# Nanobody contacts along a helix and strand of a fungal protein

A tyrosine stands out from a helix at this site, beside a strand whose backbone is open to hydrogen bonding. The target is a ribosomal protein/NADH dehydrogenase domain-containing protein from Agaricomycetes, and the binder is a nanobody. All structures and binding changes described here are computational predictions, not experimental observations.

Target sequence: MSSFAKALSPAVREIRILCCQTGHASAGARQFITTHYPTLKQHNPDLPILIRQAKGTPARIFARFERGQEKHIEVEGLSASDVGSKLAQLLNFS

Starting nanobody: EVQLVESGGGLVQAGGSLRLFCAASGFTFGIARMAWLRQAPGKRREWVAYIFIGGPPKYADSVRDRFTISRDNAKNTVSLQMNSLKPEDTAIYFCAADLDIDDIGGDFEIDTDHWGQGTQVTVSS

Computed backbone of the complex, before any changes:
């Protein structure tokens, strides 16, 4: 179970979290933010972690890496725990 | 739709206290940055305090140690406890919400299109 209680790889340059303002399919993503954003910022103070609440937006997380690589994960409908696990896999975090 | 409704304003004598409330709806309150701003007659709107899960509450220097911002995530309300009020605190107070978090640290300036209609606070000598 990923707690994000340590710094991420320096290869990670930006995280962007998109979610719906009120839709239930984004509830897991929103709960993930509530639980983990403080810890992520604490251990990665210079890493941009962007949050976007927009009406009707499917829940997605984008990660930008060094050398211009960008990847994303689809997290719509997932629990907060599954969002965390899928993000940890994307970021190669252990 | 985003709605912010302020209440609790009024007339109070210098040295007194007031508590303002803001009821929020139409967005996920717990992951937004919530703020109080104020505008005195003939002056520009200025930020007063803000609160966000990414750090401790922040205050403008003019209100530090006298005002306290807090939030109740269960009721989707943000409040501002104002103590030791001075005539210069006279203003319309606005609740604001920032749904797009772009800042990576340091002092933030609140730049949002979401604020309420305001509540008047008048502090008499």
């Amino acid at each position: 179970m990923s707690s994000f209680a340590k710094a991420l790889s320096p290869a990670v340059r930006e995280i962007r979290i998109l979610c719906c303002q009120t839709g239930h399919a984004s509830a897991g993503a929103r709960q993930f933010i509530t639980t983990h954003y403080p810890t992520l910022k604490q251990h990665n103070p210079d890493l941009p972690i962007l949050i976007r609440q927009a009406k009707g937006t499917p829940a997605r997380i984008f990660a930008r890496f060094e050398r211009g690589q960008e990847k994303h994960i689809e997290v719509e409908g997932l629990s907060a725990s599954d969002v965390g696990s899928k993000l940890a896999q994307l970021l190669n975090f252990s | 739709e985003v709605q912010l409704v302020e209440s609790g304003g009024g007339l109070v004598q210098a040295g007194g206290s007031l508590r303002l409330f803001c009821a929020a709806s139409g967005f996920t309150f717990g992951i937004a940055r919530m703020a109080w701003l104020r505008q005195a007659p003939g002056k520009r709107r200025e930020w007063v305090a803000y609160i966000f899960i990414g750090g401790p509450p922040k205050y403008a220097d003019s209100v530090r140690d006298r005002f306290t911002i807090s939030r109740d995530n269960a009721k989707n309300t943000v409040s501002l406890q104002m103590n030791s009020l001075k005539p210069e605190d006279t203003a319309i107070y606005f609740c604001a919400a920032d749904l797009d978090i772009d800042d990576i640290g340091g002092d933030f300036e609140i730049d949002t299109d979401h604020w309420g209609q305001g509540t008047q606070v008048t502090v008499s000598s």

Residues are numbered sequentially along each chain, not by an antibody scheme. Each mutant was made from, and compared with, the best design up to that point, called the working design.

## CDR3 on the strand, CDR1 and CDR2 by the helix

The first mutant was I101W/I104Y. In CDR3, I101 had lain against target I51 and paired with its backbone, while I104 had no stable contact. Predicted binding was far worse. W101 reached target Y37 and Y104 met target P48 and L50, but CDR1 lost hydrogen bonds to target Q21 and Q53. The added bulk may have shifted the nanobody.

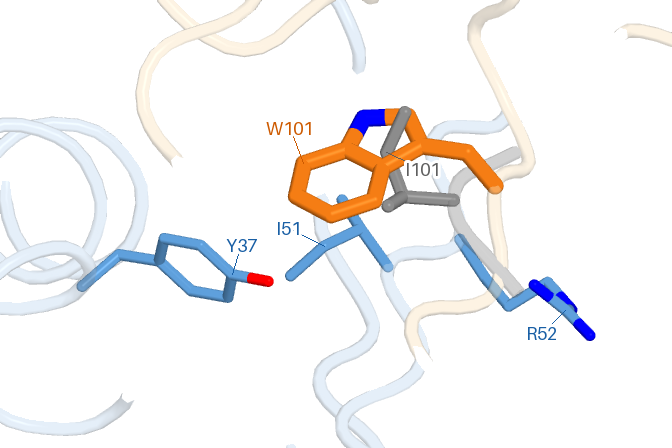
I101W near target Y37, I51 and R52, with the old side chain gray, the new one orange and target residues blue. Each close-up shows one of several predicted models, with close polar atoms joined by dashes; a bond that most other predictions lack is treated as absent in the text.

F27H/G54W changed a CDR1 residue that grazed target Q21, T22 and Q53, and a CDR2 glycine that grazed target Y37. It was a far poorer predicted binder and could not be placed reliably. Either change might have distorted its loop.

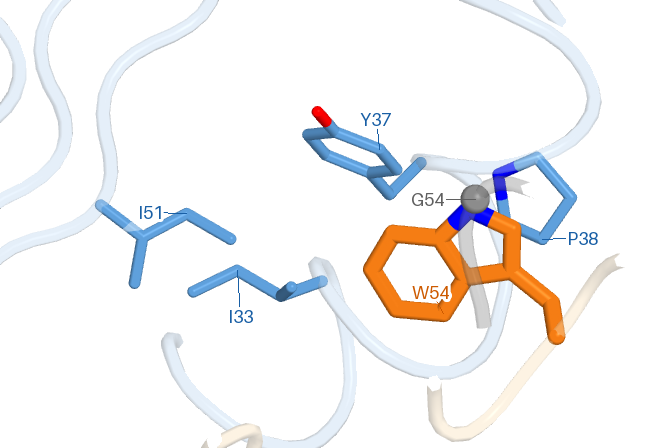
G54W laid onto the earlier design's pose, near target I33, Y37 and P38.

I31F/I101Y put aromatic rings where I31 had rested on target R30, I33 and Q53, and I101 on target I51. Predicted binding was about the same, and neither change was kept. F31 additionally reached target C19 and I51, and the Y101 backbone bonded to target R52. Hydrogen bonds lost from binder G26 and T28 may have offset those gains.

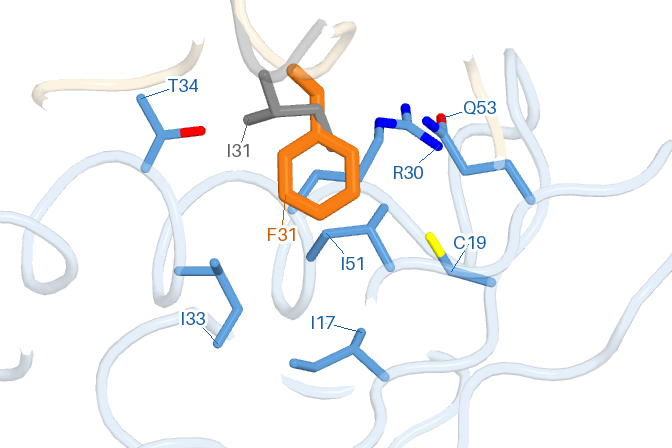
I31F among target C19, R30, I33, I51 and Q53.

I31F/I53R/G54F/L99V spanned all three loops. Binder I31 had touched target R30, I33 and Q53, binder I53 and G54 lay by target Y37, and L99 met target Q21 and Q53. This mutant was predicted to bind far worse. No dependable pose emerged, though the earlier tolerance of F31 casts more suspicion on the other changes.

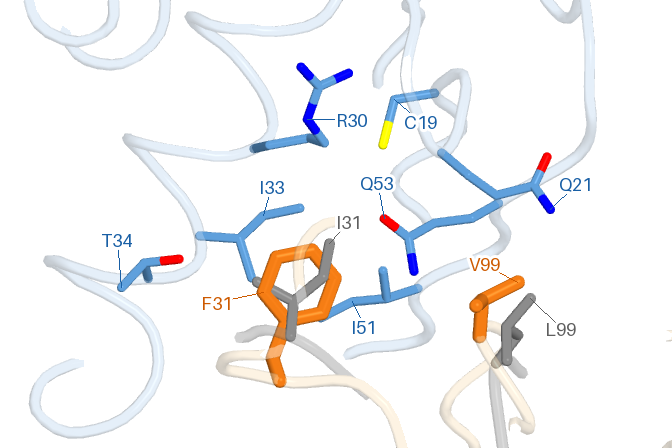
I31F and L99V with target Q21, R30, I33 and Q53.

In G26H/I53V, the glycine's backbone had bonded to target Q21 and the isoleucine had leaned on target Y37. The result was a much poorer predicted binder. H26 only brushed target T22, V53 met target P38 instead of Y37, and binder L99 lost its backbone pairing with target Q53. Other hydrogen bonds formed to Q53 but apparently did not compensate.

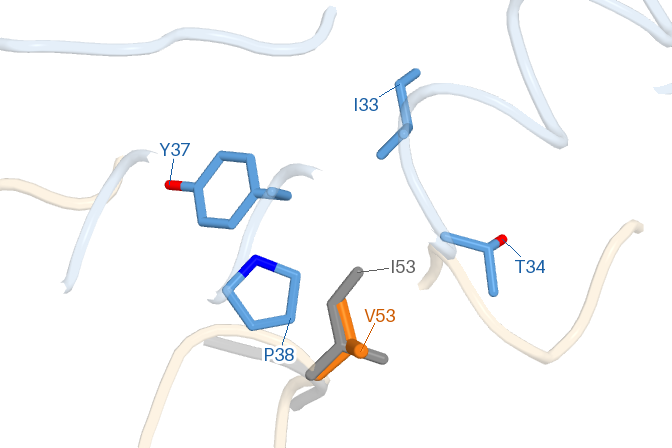
I53V beside target Y37 and P38.

A32N/I53F enlarged an alanine in faint contact with target Q53 and the isoleucine on target Y37. It was predicted to bind much worse, with no trustworthy pose to show why.

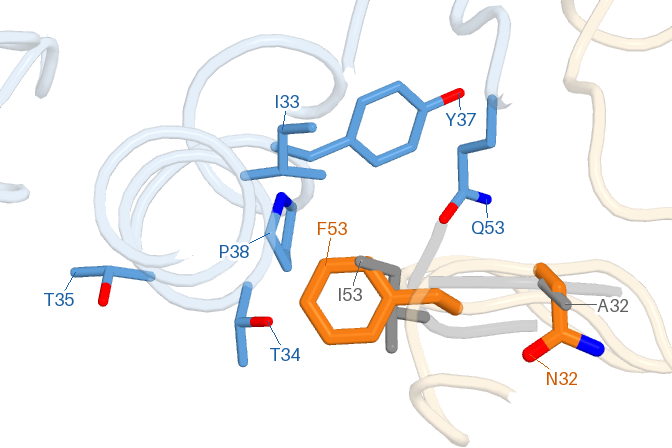
I53F and A32N with target T34, Y37, P38 and Q53.

T28H/I53K replaced the same isoleucine along with a threonine that hydrogen-bonded to target Q21, R30 and Q53. Predicted binding was far worse, and the placement was uncertain. Histidine probably could not reproduce the bonds of the threonine hydroxyl, although the lysine may also have contributed.

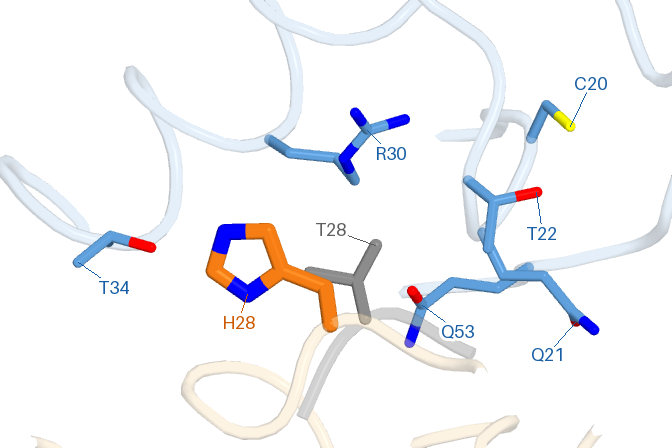
T28H near target Q21, R30 and Q53.

I31Y/I53L changed both isoleucines facing the helix, one against target R30, I33 and Q53, the other against target Y37. This was a far poorer predicted binder with no settled pose. Side-chain shape may matter here, but the two effects could not be separated.

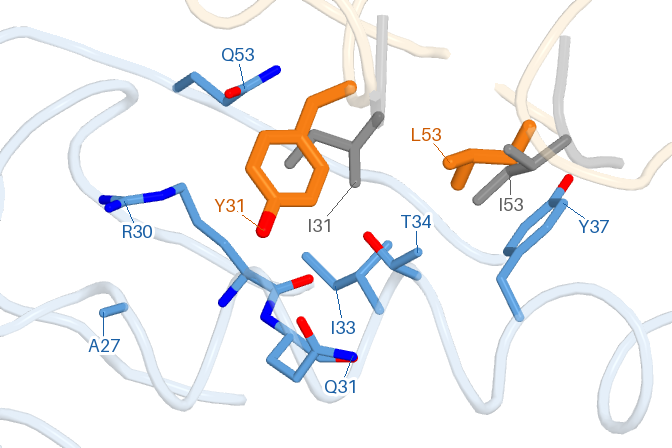
I31Y and I53L along target R30, I33, T34 and Y37.

## Around target R52 and Q53

D100E lengthened a CDR3 side chain lying against target R52. The mutant was predicted to bind better and became the working design. E100 touched the same residue, so the contacts did not explain the gain; its longer reach may place the negative charge better beside the arginine.

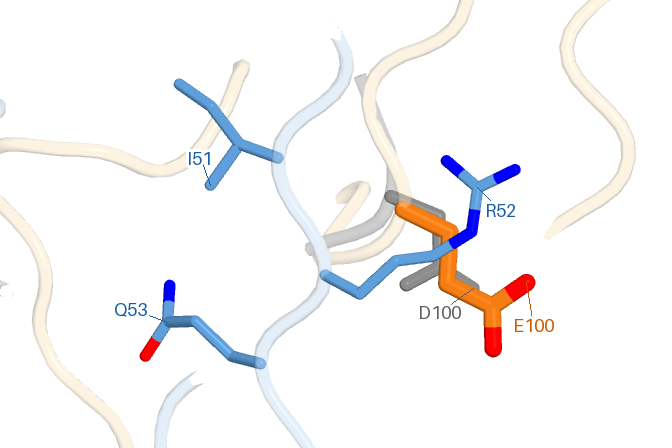
D100E beside target I51, R52 and Q53.

G26S/I53L/E100Y/I101L altered, in order, contacts with target Q21, with I33 and Y37, with R52 and with I51. It was predicted to bind far worse. Y100 and L101 kept their strand contacts, but S26 lost the bond to Q21 and L53 only skimmed the helix, suggesting that the damage lay outside CDR3.

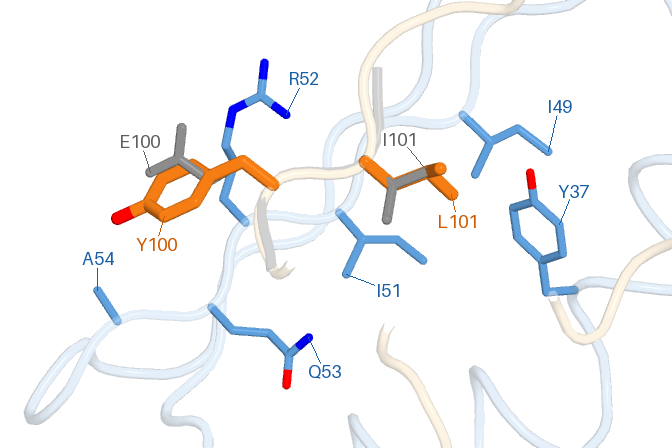
I101L and E100Y near target Y37, I51 and R52.

I31L, made alone, moved a branch in the side chain set among target R30, I33 and Q53. Predicted binding became much worse. L31 retained target R30 and I33 but traded Q53 for T34. Since both residues are similarly large and hydrophobic, shape was the likely cause.

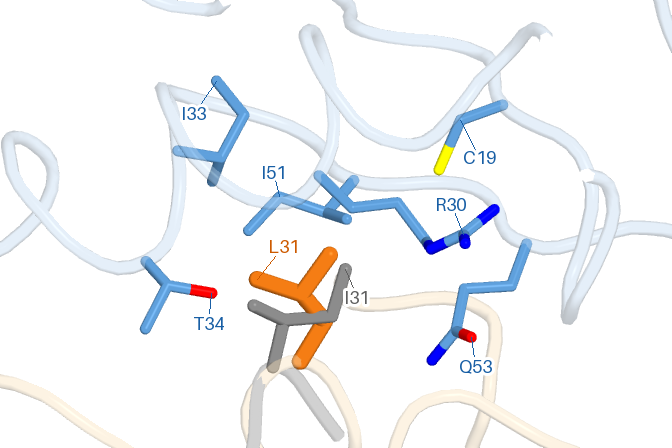
I31L among target R30, I33, T34 and Q53.

I101V/D102T trimmed the side chain on target I51 and replaced an aspartate salt-bridged to target R52. A better predicted binder resulted, and both changes were carried forward. V101 kept only the backbone pairing with I51, while T102 lightly touched target L50. These reduced contacts did not account for the improvement.

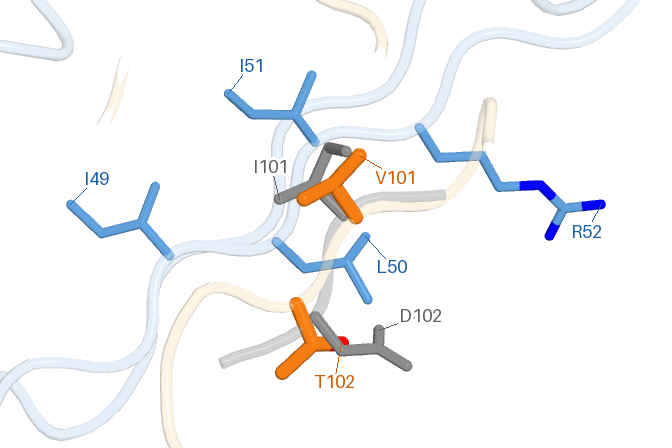
I101V and D102T along target L50, I51 and R52.

## The helix face at target T34 and Y37

G30S/G55Q gave side chains to two glycines that had no lasting target contact. Predicted to bind better, it became the working design. S30 hydrogen-bonded to target T34 and Q55 to target Y37, while binder I53 gained contact with T34. Supplying partners for these target hydroxyls probably helped, though neither change was tested alone.

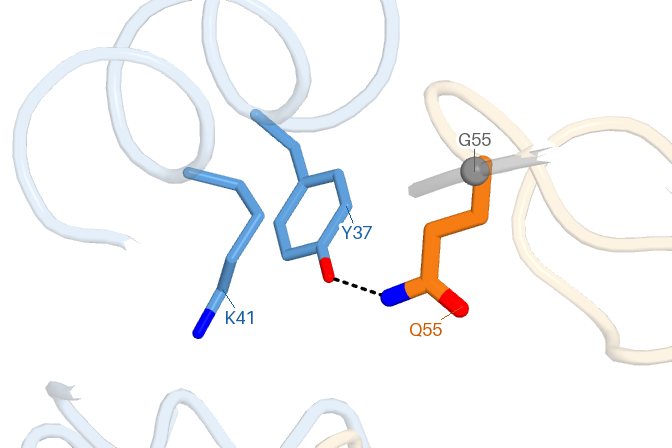
G55Q near target Y37 and K41.

Next came I53F/D103Y. By now I53 rested on target T34, Y37 and P38, while D103 hydrogen-bonded to target Y37 and the I49 backbone and formed a salt bridge with target K41. The mutant was a far poorer predicted binder. F53 added target I33, but Y103 merely grazed target I49 and L50, and the bonds from binder S30 and Q55 disappeared. Losing the aspartate's polar network was plausibly a major cost.

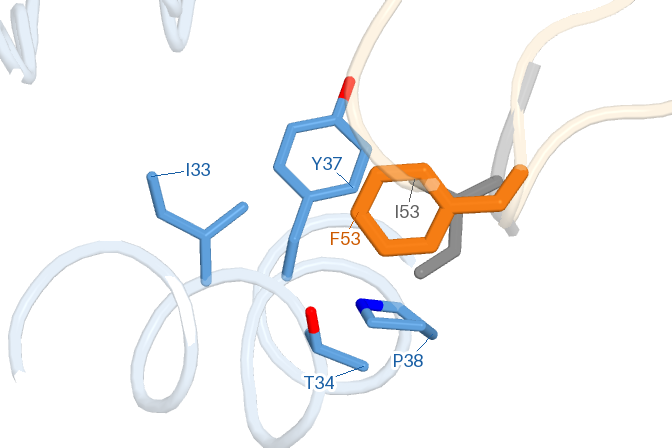
I53F against target I33, T34, Y37 and P38.

I53V/L99V/E100R/V101D changed that helix-facing isoleucine and the CDR3 stretch running along target Q53, R52 and I51. Predicted binding was far worse, and no reliable complex emerged. An arginine beside target R52 and an acid beside hydrophobic I51 were both possible liabilities.

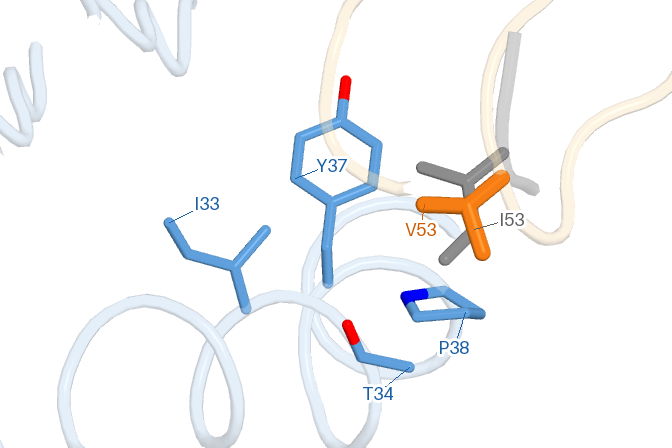
I53V near target T34, Y37 and P38.

## The CDR3 flanks and the central contacts

D98E/T102D/G106D/E109D involved T102, which brushed target L50, and three residues without persistent target contacts. It was predicted to bind better, and all four changes were kept. The restored D102 lay against L50 and regained its salt bridge to target R52, which also bonded to the binder's V101 backbone. That bridge is a plausible explanation, but effects of the other changes on charge or loop shape remain possible.

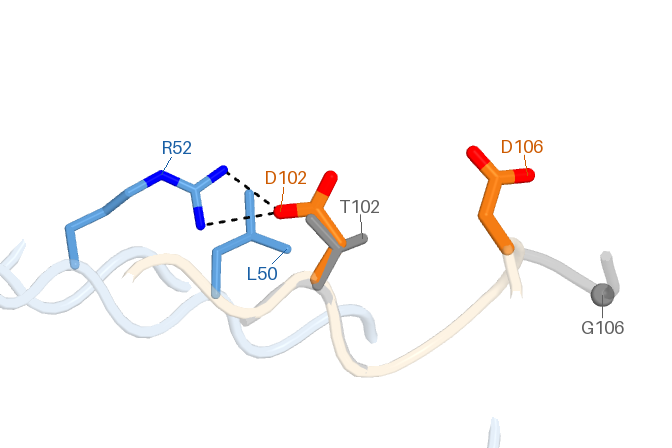
T102D and G106D with target L50 and R52.

I53F/E100W placed aromatics at positions touching target T34, Y37 and P38, and target R52, respectively. Predicted binding hardly moved, so the working design stayed. F53 added target I33 and W100 bonded to the target Q53 backbone, perhaps balancing the lost bond between binder S30 and target T34. Phenylalanine was thus tolerable here, hinting that its earlier partners, A32N and D103Y, were costly.

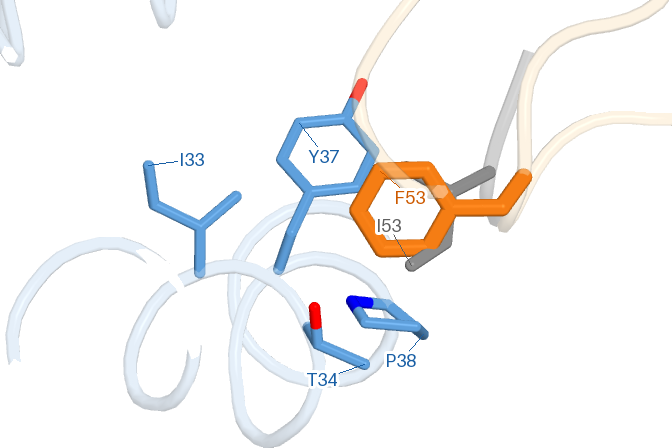
I53F beside target I33, T34, Y37 and P38.

I31V/I53L/L99N/V101Y changed both isoleucines on the helix, the leucine against target Q21 and Q53, and the valine whose backbone bonded to target I51 and R52. It was predicted to bind much worse. Strand pairing survived and N99 added a bond to Q53, but binder G26, F27 and N99 no longer held target Q21, and binder T28 lost its bond to Q53. A loosened CDR1 end may have outweighed gains elsewhere.

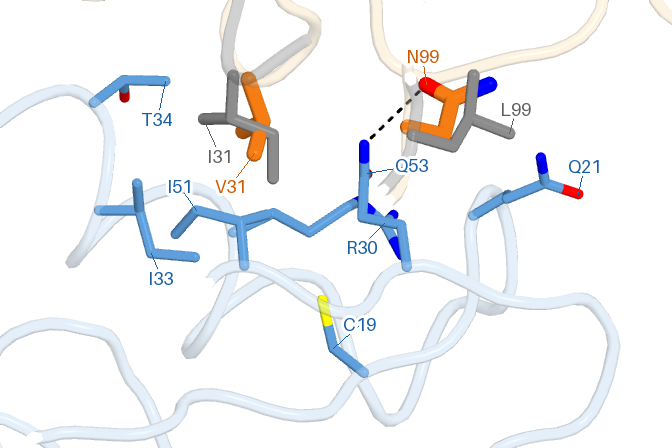
I31V and L99N near target Q21, R30, I33 and Q53.

## The whole interface

The best design was the one produced by D98E/T102D/G106D/E109D. It differed from the start by G30S/G55Q/D98E/D100E/I101V/G106D/E109D and was predicted to bind far better, with a confidently modelled interface.

Final nanobody: EVQLVESGGGLVQAGGSLRLFCAASGFTFSIARMAWLRQAPGKRREWVAYIFIGQPPKYADSVRDRFTISRDNAKNTVSLQMNSLKPEDTAIYFCAAELEVDDIGDDFDIDTDHWGQGTQVTVSS

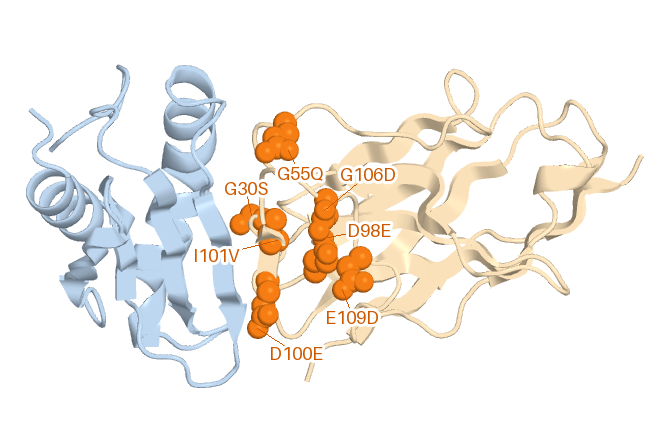
The final complex, with the target pale blue, the binder pale orange and side chains that differ from the start as orange spheres.

The predictions favor an acidic CDR3 paired with the target strand, with the backbones of L99 and V101 bonded to target Q53 and I51. Glutamate suits binder position 100, beside target R52, and D100E was the only gain traced to a single change. Aspartates at binder 102 and 103 complement target R52 and K41.

In CDR1, they favor keeping G26, F27 and T28 against target Q21. Along the helix, they favor isoleucines at binder 31 and 53, bordered by polar side chains at 30 and 55 that can bond to target T34 and Y37. The evidence at binder 53 is less direct, since it was never changed alone.

They argue against leucine at binder 31 and, more tentatively, against replacing D103 or loosening the hold on target Q21. Extra aromatic bulk often added contacts, but no mutant carrying it was a better predicted binder.